Researcher: How does an antibody grip a surface that mixes water-loving carboxylates with greasy side chains? That is the problem at this site on a Pseudomonadota (S)-ureidoglycine aminohydrolase cupin domain-containing protein.

Target: MAITVIRHGITLDELDAWGSVADLGSEILEGEVKAFGKMTAGAPTDPVSAAYFGTTAGKFRMTYPFSEQATVVSGEVRLTDESTGQSTLYKAGDSWFVSKGTPVLWEVADGGFVKHYYAVA

Starting Fv: VH: QVQLVQSGAEVKKPGASVKVSCKASGYTFDKTAMNWVRQAPGQGLEWMGDIFLNSDYTQYDKKFQGRVTMTRDTSISTAYMELSRLRSDDTAVYYCARAEVFWYLSYGMDVWGQGTTVTVSS VL: DIQMTQSPSFLSASVGDRVTITCRASQGIYGLLAWYQQKPEKAPKRLIYAASILSSGVPSRFSGSGSGTEFTLTISSLQPEDFATYYCQQTYVGQRTFGQGTKLEIK

Computed backbone of the complex, before any changes:
């Protein structure tokens, strides 16, 4: 039991290598979208978990396998909800909630991004 | 049924290279990581590295960095491990092993090859 | 890199005994730990994954527990076929290192 501090400004070089987003179930459209992460609560396989997650630049598509609240902690990312067409640029400090099953297009500019997320499977 | 079948035993001299193959059958090759693990006679298991078969992303243990190369050919469902500049202490059984990969991280190695004995002697 | 330390290195026990093998990680691995059994001249077999989940076909006398950096494998009633060497492995990220092994001898 403990309070875990979630830091702003965490960058990719402070995270563990998680392979590419394709190895996490995404479809890469542009770039070598490498994934990085570090757990802050629970394990990746738990029904409820939390982590930092970030990628290098590129474009990829993912159908969300869990519901998630996330906040950008460094960099920026554009998410397009492909079920509605709504597209939003999220910068450090911005947050979203997304329901399991939502088809999302991700666009990550040079420099990459990092979010912190809380997920419920 | 998922199976991994490795190439046959090798005898090598110091300074040479060896390339071990691992052919997969009974599953989709592109959504797993292939691990390579070795075991010297009378010793424990030693993880050498892995290759994510969908993305060609590799990770090597520091001990082997610079001497090991892991590759794959998805068209024939085969992974390869090449170890160069062999020394007598590279004498071991070399295993390939599949790791389950989900939208979360790995659960370890659920399917193992039969092992390939590599003997390095002068 | 994450170092995995097993204890004991050797364990001798009788059929029917409860045995416990421990594994320590040099940093947190969030329960992403696997246990393997290896019999002489055979490839290893995965017993447990995610610290506590039993692999298909593994007898229920095997169980795993632990989180953070401390993990245990327990055999609740030792059988003659459990004579083997046991390894833990962190499966979280990066270097997927093994513990040095525990050889279990049955008297």
């Amino acid at each position: 039991m403990a309070i875990t501090v979630i830091r702003h400004g965490i960058t990719l070089d402070e995270l563990d290598a998680w392979g590419s987003v394709a190895d996490l179930g995404s479809e890469i459209l542009e770039g070598e979208v490498k994934a990085f992460g570090k757990m802050t609560a629970g394990a990746p396989t738990d029904p409820v978990s939390a982590a930092y997650f970030g990628t290098t630049a590129g474009k990829f598509r993912m159908t969300y396998p869990f519901s998630e609240q996330a906040t950008v902690v460094s960099g920026e990312v554009r998410l397009t909800d492909e079920s509605t067409g709504q597209s939003t640029l999220y910068k450090a400090g911005d947050s979203w909630f997304v329901s399991k099953g939502t088809p999302v297009l991700w666009e990550v500019a040079d420099g990459g991004f990092v979010k912190h997320y809380y997920a419920v499977a | 049924q998922v199976q991994l079948v490795q190439s046959g035993a090798e005898v090598k001299k110091p300074g040479a290279s060896v390339k071990v193959s691992c052919k997969a059958s009974g599953y989709t090759f592109d959504k797993t990581a292939m691990n390579w693990v070795r075991q010297a006679p009378g010793q424990g298991l030693e993880w050498m590295g892995d290759i994510f078969l969908n993305s060609d992303y590799t990770q090597y243990d520091k001990k082997f960095q610079g001497r090991v190369t892991m590759t794959r050919d998805t068209s024939i469902s085969t992974a390869y491990m090449e170890l160069s500049r062999l020394r007598s202490d590279d004498t071991a059984v070399y295993y390939c092993a599949r790791a389950e990969v989900f939208w979360y991280l790995s659960y370890g190695m659920d399917v193992w090859g039969q092992g390939t004995t590599v003997t390095v002697s002068s | 890199d994450i170092q995995m330390t097993q204890s004991p290195s050797f364990l001798s026990a009788s059929v029917g005994d409860r045995v416990t093998i421990t594994c320590r990680a040099s940093q947190g691995i969030y329960g992403l730990l696997a246990w393997y059994q290896q019999k002489p001249e055979k490839a290893p077999k995965r017993l447990i994954y995610a610290a506590s989940i039993l692999s298909s076909g593994v007898p229920s006398r095997f169980s795993g527990s632990g989180s953070g950096t401390e993990f245990t494998l327990t055999i609740s009633s030792l059988q003659p076929e459990d004579f083997a060497t046991y390894y833990c492995q962190q499966t979280y990220v990066g270097q997927r290192t093994f513990g040095q092994g525990t050889k279990l001898e049955i008297k």

Modeller: Every structure and binding effect here is computed, not measured. Numbering is sequential along each chain; binder residues carry VH or VL.

Researcher: The start, our reference, has no reliable pose, so its contacts are unknown. Do VH Trp103 to Tyr and VL Leu32 to Glu tighten or loosen the modelled complex?

Modeller: They loosen it. No pose emerges to explain why.

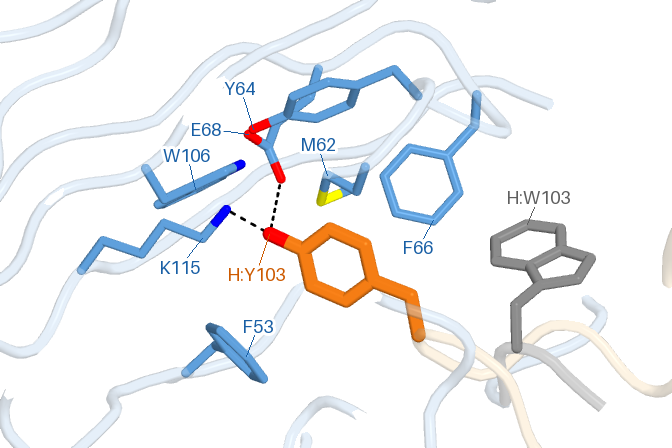
VH Trp103 to Tyr, old side chain gray and new orange, with target Phe53, Met62 and Phe66 in blue. Only one of the repeated predictions is pictured each time, with dashes for its possible hydrogen bonds; the discussion ignores those that don't recur across predictions.

Researcher: True or false: VH Phe52 to His with VH Tyr57 to Glu costs predicted binding.

Modeller: False; binding is retained. VH His52 meets target Ala22, and VH Glu57 meets target Ile28 and Glu32, but the reference stays.

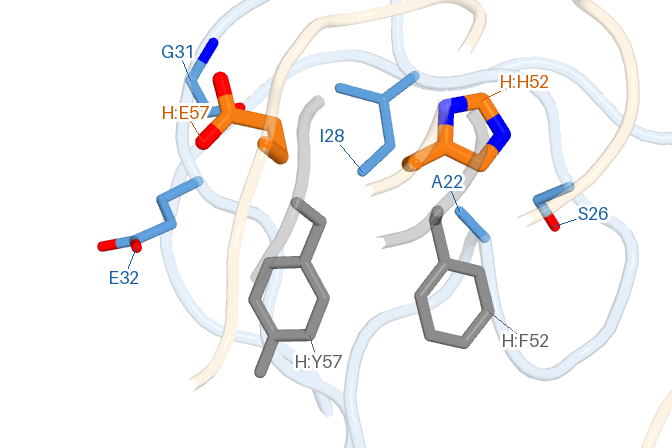
VH Phe52 to His and VH Tyr57 to Glu, with target Ala22, Ile28 and Glu32.

Researcher: Is VH Ser55 to Lys with VH Trp103 to Ile a predicted upgrade or downgrade?

Modeller: Neither; a sideways move. VH Lys55 lies against target Ile28 and Leu29, and VH Ile103 against target Gly25, Met62 and Pro65, without evident benefit.

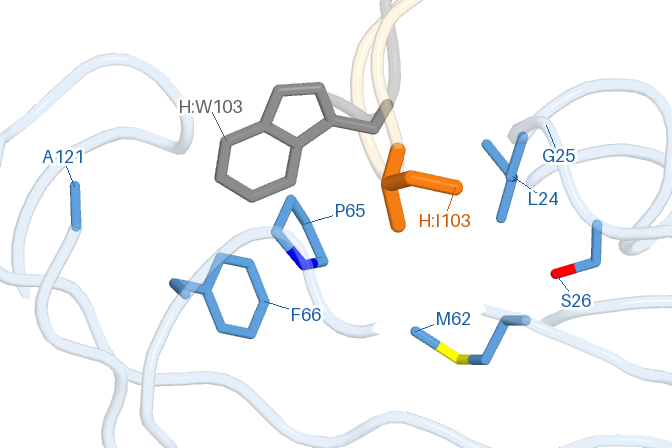
VH Trp103 to Ile, with target Gly25, Met62 and Pro65.

Researcher: Do VL Tyr30 to Asn and VL Tyr92 to Leu tighten or loosen the modelled complex?

Modeller: They loosen it. Losing aromatic surface may matter, though no dependable structure shows that.

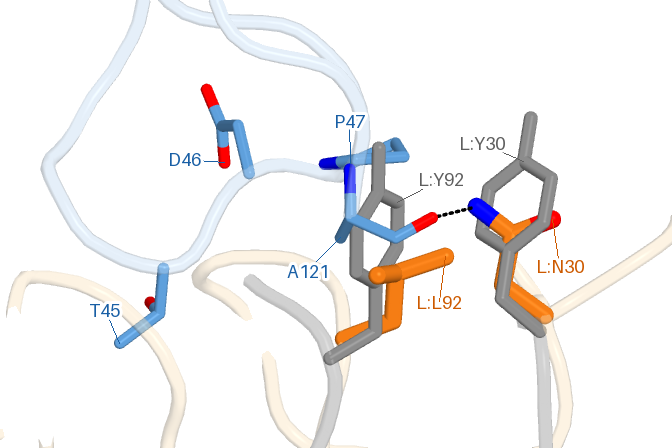
VL Tyr30 to Asn and VL Tyr92 to Leu, with target Thr45 and Pro47.

Researcher: True or false: VH Tyr57 to Arg with VH Tyr107 to His weakens predicted binding.

Modeller: False; it stays about level, with the binder's placement still uncertain.

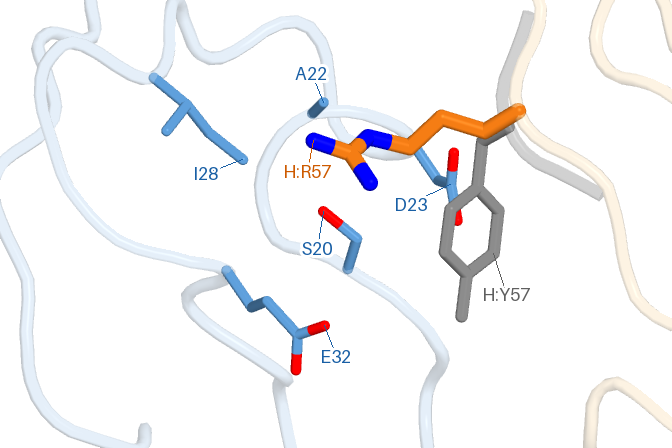
VH Tyr57 to Arg, with target Asp23 and Glu32.

Researcher: Is VH Ser55 to Asp with VL Tyr30 to Asn an upgrade or a downgrade?

Modeller: A predicted downgrade. VL Asn30 again accompanies a loss, but is never changed alone.

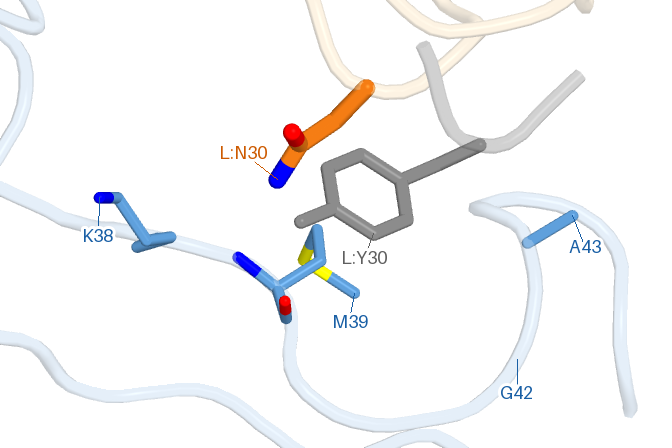
VL Tyr30 to Asn, with target Met39 and Ala43.

Researcher: Do VH Asn54 to His and VL Tyr30 to Phe tighten or loosen the computed complex?

Modeller: They loosen it, with no trustworthy contacts to implicate either.

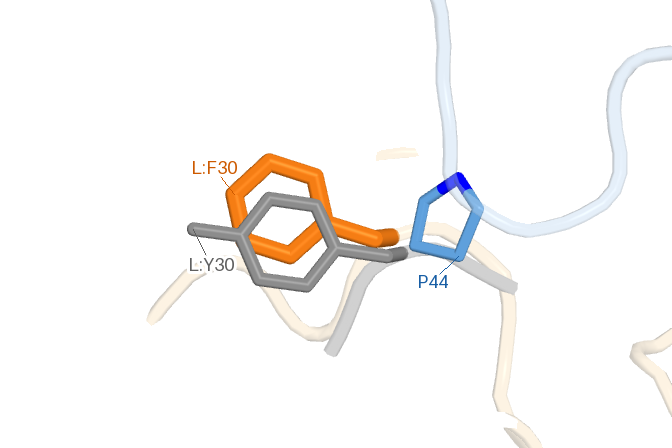
VL Tyr30 to Phe, with target Pro44.

Researcher: True or false: VH Asn54 to Ile with VL Tyr30 to Lys costs predicted binding.

Modeller: True, binding is lost, for reasons the uncertain pose cannot reveal. The start remains the reference.

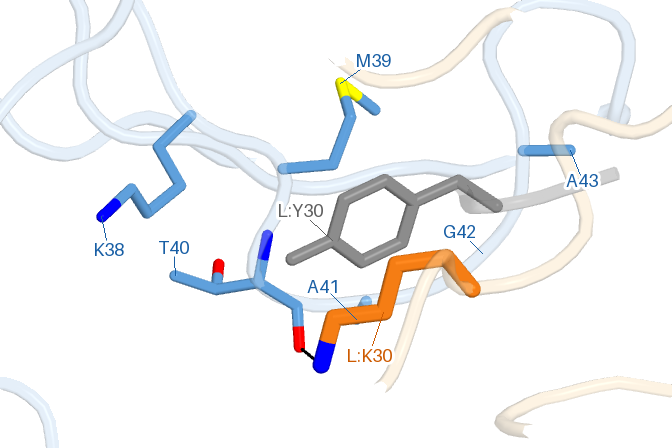
VL Tyr30 to Lys, with target Lys38 and Met39.

Researcher: Is VH Phe102 to Ser with VH Leu105 to Gly, both in CDR-H3, an upgrade or a downgrade?

Modeller: A predicted upgrade, and this candidate becomes the reference, with a credible pose. VH Ser102 only grazes target Asp23 and Leu24, and VH Gly105 makes no lasting contact. Shedding bulk may let the aromatics between them reach the target, though neither change can be credited alone.

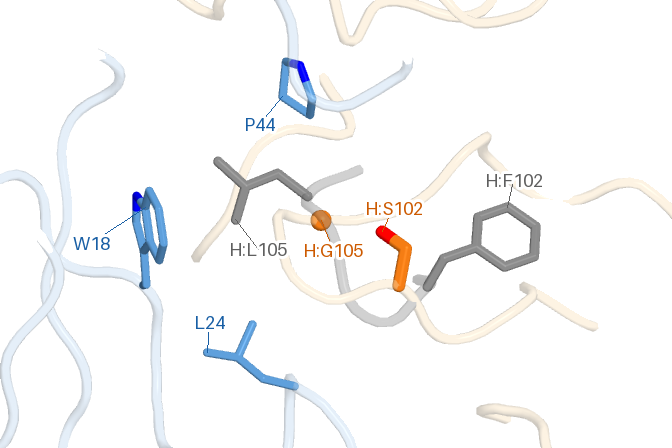
VH Phe102 to Ser and VH Leu105 to Gly, with target Trp18, Leu24 and Pro44.

Researcher: Take VH Trp103 to Leu and VL Tyr92 to Asn. The tryptophan rests against target Leu24, Phe53, Met62 and Phe66; the tyrosine touches and hydrogen-bonds to target Asp16 and Trp18. Tighter or looser?

Modeller: Far looser in the model, and the pose becomes unreliable. Smaller side chains probably cannot replace those broad rings against nonpolar surface.

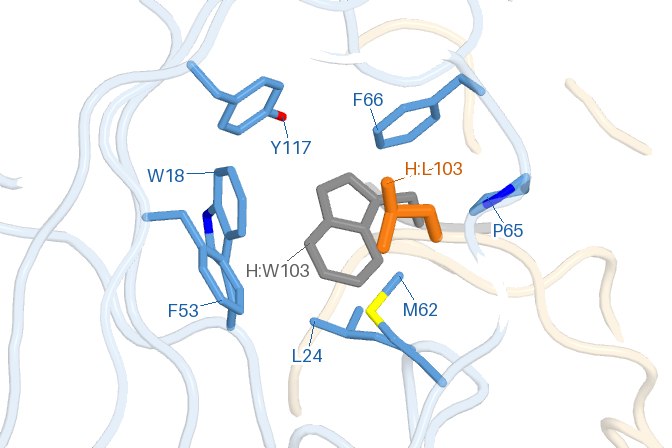
VH Trp103 to Leu, with target Leu24, Phe53, Met62 and Phe66.

Researcher: Consider VH Ser102 to Phe and VL Val93 to Ile. The serine skims target Asp23 and Leu24; the valine contacts target Ala17. True or false: predicted binding suffers.

Modeller: True, and no clear pose remains. Restored bulk may crowd CDR-H3, although the isoleucine could contribute.

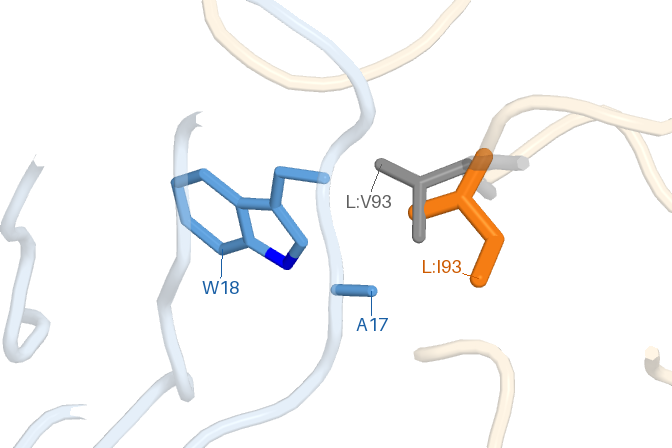
VL Val93 to Ile, with target Ala17 and Trp18.

Researcher: What about VH Tyr104 to Met and VL Val93 to Leu? The tyrosine contacts target Trp18, Pro44, Phe66 and Tyr117, hydrogen-bonding to the last; the valine touches target Ala17. Upgrade or downgrade?

Modeller: Neither; predicted binding is similar, so the reference stands. VH Met104 keeps target Trp18 and Pro44, VL Leu93 brushes target Asp16 through Trp18, and VH Trp103 picks up target Tyr117. The hydrogen bond seems dispensable, perhaps because nonpolar packing compensates.

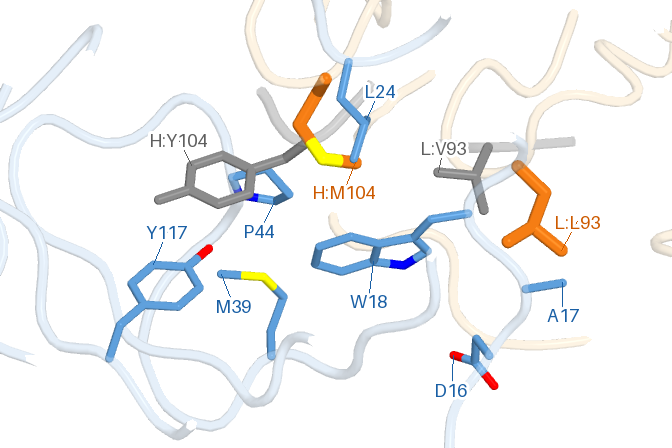
VH Tyr104 to Met and VL Val93 to Leu, with target Ala17, Trp18, Pro44 and Tyr117.

Researcher: Take VL Tyr30 to Phe and VL Tyr92 to Phe. The former sits against target Met39 and Pro44; the latter touches and hydrogen-bonds to target Asp16 and Trp18. Tighter or looser?

Modeller: Tighter in the model, and both join the reference. VL Phe30 spans target Trp18, Met39, Ala43 and Pro44, while VL Phe92 keeps target Trp18 without the hydrogen bonds.

The pose shifts too. VH Trp103 trades target Phe53 and Met62 for Pro44, VH Tyr104 gains target Thr45, VL Val93 gains target Asp23, and VH Val101 leaves target Leu24. Rings without hydroxyls may sit better on this greasy patch. Yet VL Phe30 lost earlier alongside VH His54, so context apparently matters.

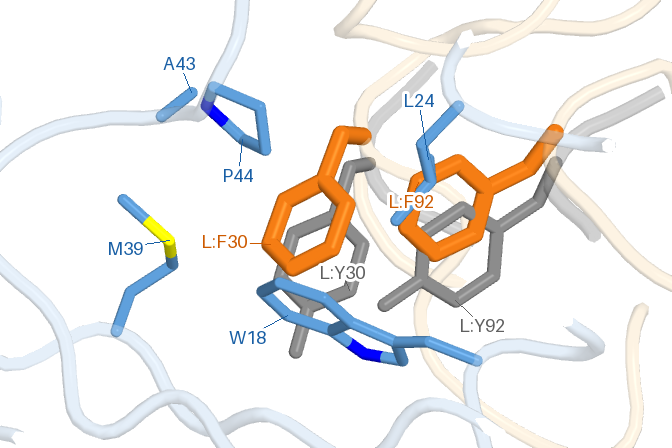
VL Tyr30 to Phe and VL Tyr92 to Phe, with target Trp18, Met39, Ala43 and Pro44.

Researcher: Consider VH Gly105 to Ile and VL Gly94 to Lys. The VH glycine just reaches target Asp23 and Leu24; the VL glycine's backbone hydrogen-bonds to that aspartate. True or false: predicted binding drops.

Modeller: True, steeply, leaving no convincing pose. Even a positive charge near the aspartate cannot rescue this candidate; one or both positions may need glycine's smallness or flexibility.

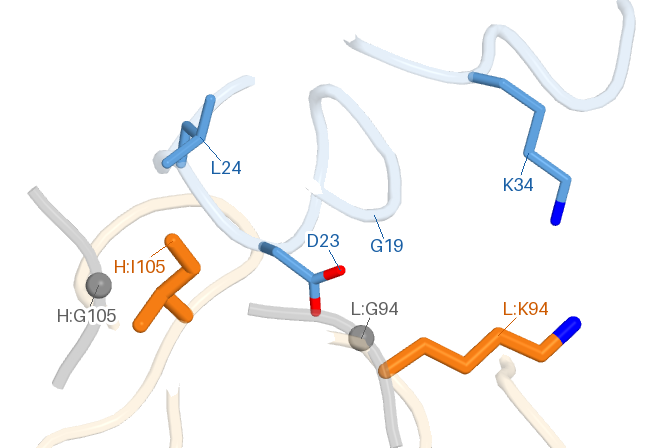
VH Gly105 to Ile and VL Gly94 to Lys, with target Asp23, Leu24 and Lys34.

Researcher: What about VH Tyr57 to Leu and VL Phe30 to Val? The tyrosine covers target Ser20, Ala22 and Ile28 and hydrogen-bonds to target Glu32's backbone; the phenylalanine covers target Trp18, Met39, Ala43 and Pro44. Upgrade or downgrade?

Modeller: A large predicted downgrade, with placement uncertain. Leucine's side chain cannot make that hydrogen bond, and valine is probably too short to span its patch.

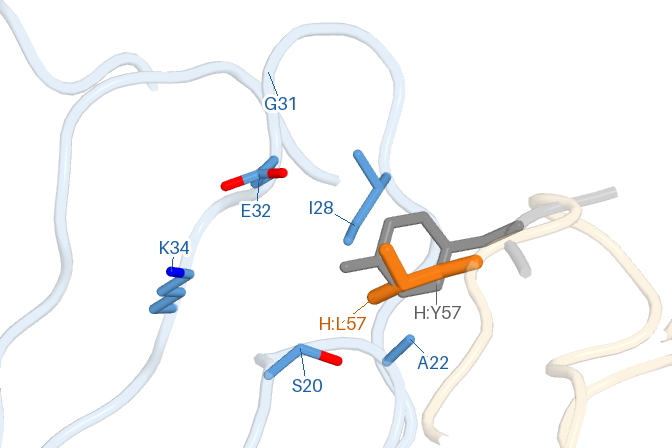
VH Tyr57 to Leu, with target Ser20, Ala22, Ile28 and Glu32.

Researcher: Take VH Ser102 to Thr and VL Phe92 to Val. The serine grazes target Asp23, Leu24 and Gly25; the phenylalanine leans on target Trp18. Tighter or looser?

Modeller: The modelled complex is much looser and poorly defined. Losing the ring against target Trp18 is a plausible cause, but threonine's extra methyl could also crowd CDR-H3.

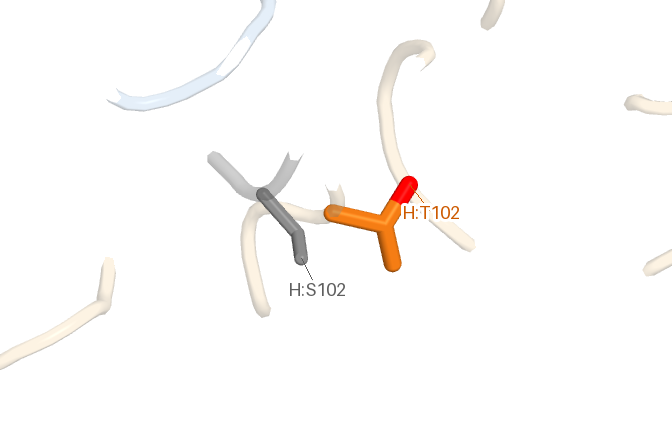
VH Ser102 to Thr, with no target residue near enough to draw.

Researcher: Consider VH Asn54 to Lys and VH Trp103 to Tyr. The asparagine brushes target Glu27; the tryptophan contacts target Pro44, Pro65 and Phe66 and shares a backbone-to-backbone hydrogen bond with target Leu24. True or false: predicted binding drops.

Modeller: False; it gains, and both changes are kept. VH Lys54 still only brushes target Glu27, while VH Tyr103 retains just target Pro65 and Phe66, so contacts don't explain the gain. Lysine's attraction to the acidic surface might help, though no salt bridge appears. VH Tyr103 also featured in an earlier loss, so its contribution is uncertain.

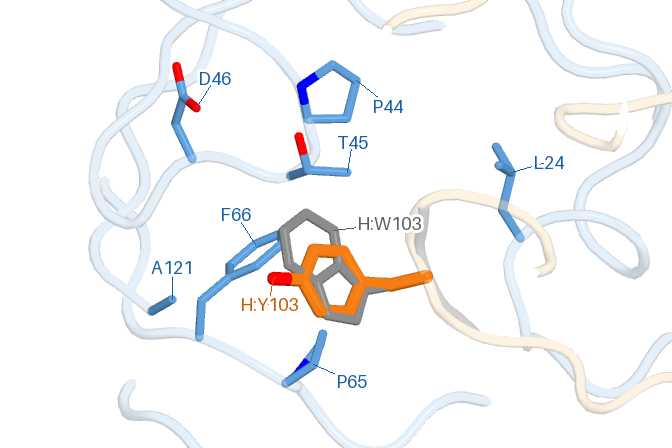
VH Trp103 to Tyr, with target Leu24, Pro44, Pro65 and Phe66.

Researcher: Which candidate is best overall?

Modeller: That one: VH: QVQLVQSGAEVKKPGASVKVSCKASGYTFDKTAMNWVRQAPGQGLEWMGDIFLKSDYTQYDKKFQGRVTMTRDTSISTAYMELSRLRSDDTAVYYCARAEVSYYGSYGMDVWGQGTTVTVSS VL: DIQMTQSPSFLSASVGDRVTITCRASQGIFGLLAWYQQKPEKAPKRLIYAASILSSGVPSRFSGSGSGTEFTLTISSLQPEDFATYYCQQTFVGQRTFGQGTKLEIK

It carries VH Lys54, Ser102, Tyr103 and Gly105, plus VL Phe30 and Phe92. Its predicted binding is far better than the start's, with moderate confidence in the interface.

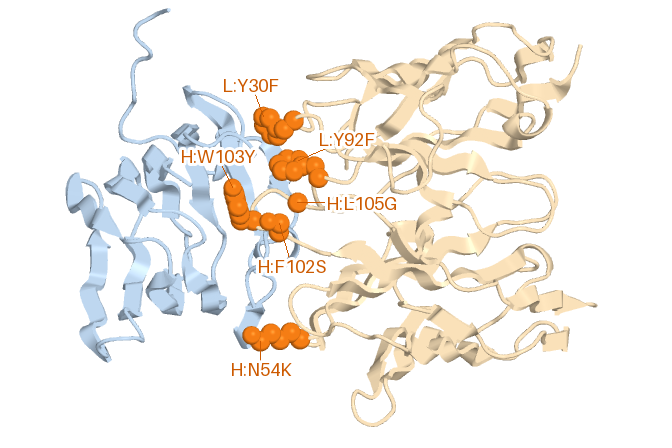
The final complex, target pale blue and binder pale orange, with changed side chains as orange spheres.

Researcher: What does this target want from a binder?

Modeller: The predictions favor aromatic rings on its nonpolar patches: VL Phe30 and Phe92 around target Trp18, VH Tyr103 on target Pro65 and Phe66, and VH Tyr57 on target Ala22 and Ile28. Beside target Pro44, VH position 104 appears to accept tyrosine or methionine.

Target Asp23 takes polar partners: a salt bridge from VL Arg96 and hydrogen bonds from VH Gln59 and VL Gly94's backbone. Nearby VH Asp50 may repel it.

The predictions also favor small residues at VH 102, VH 105 and VL 94. They discourage adding bulk there, or replacing the rings at VL 30 and 92 with aliphatic or small polar side chains. Because every change comes paired, these single-position preferences remain inferences.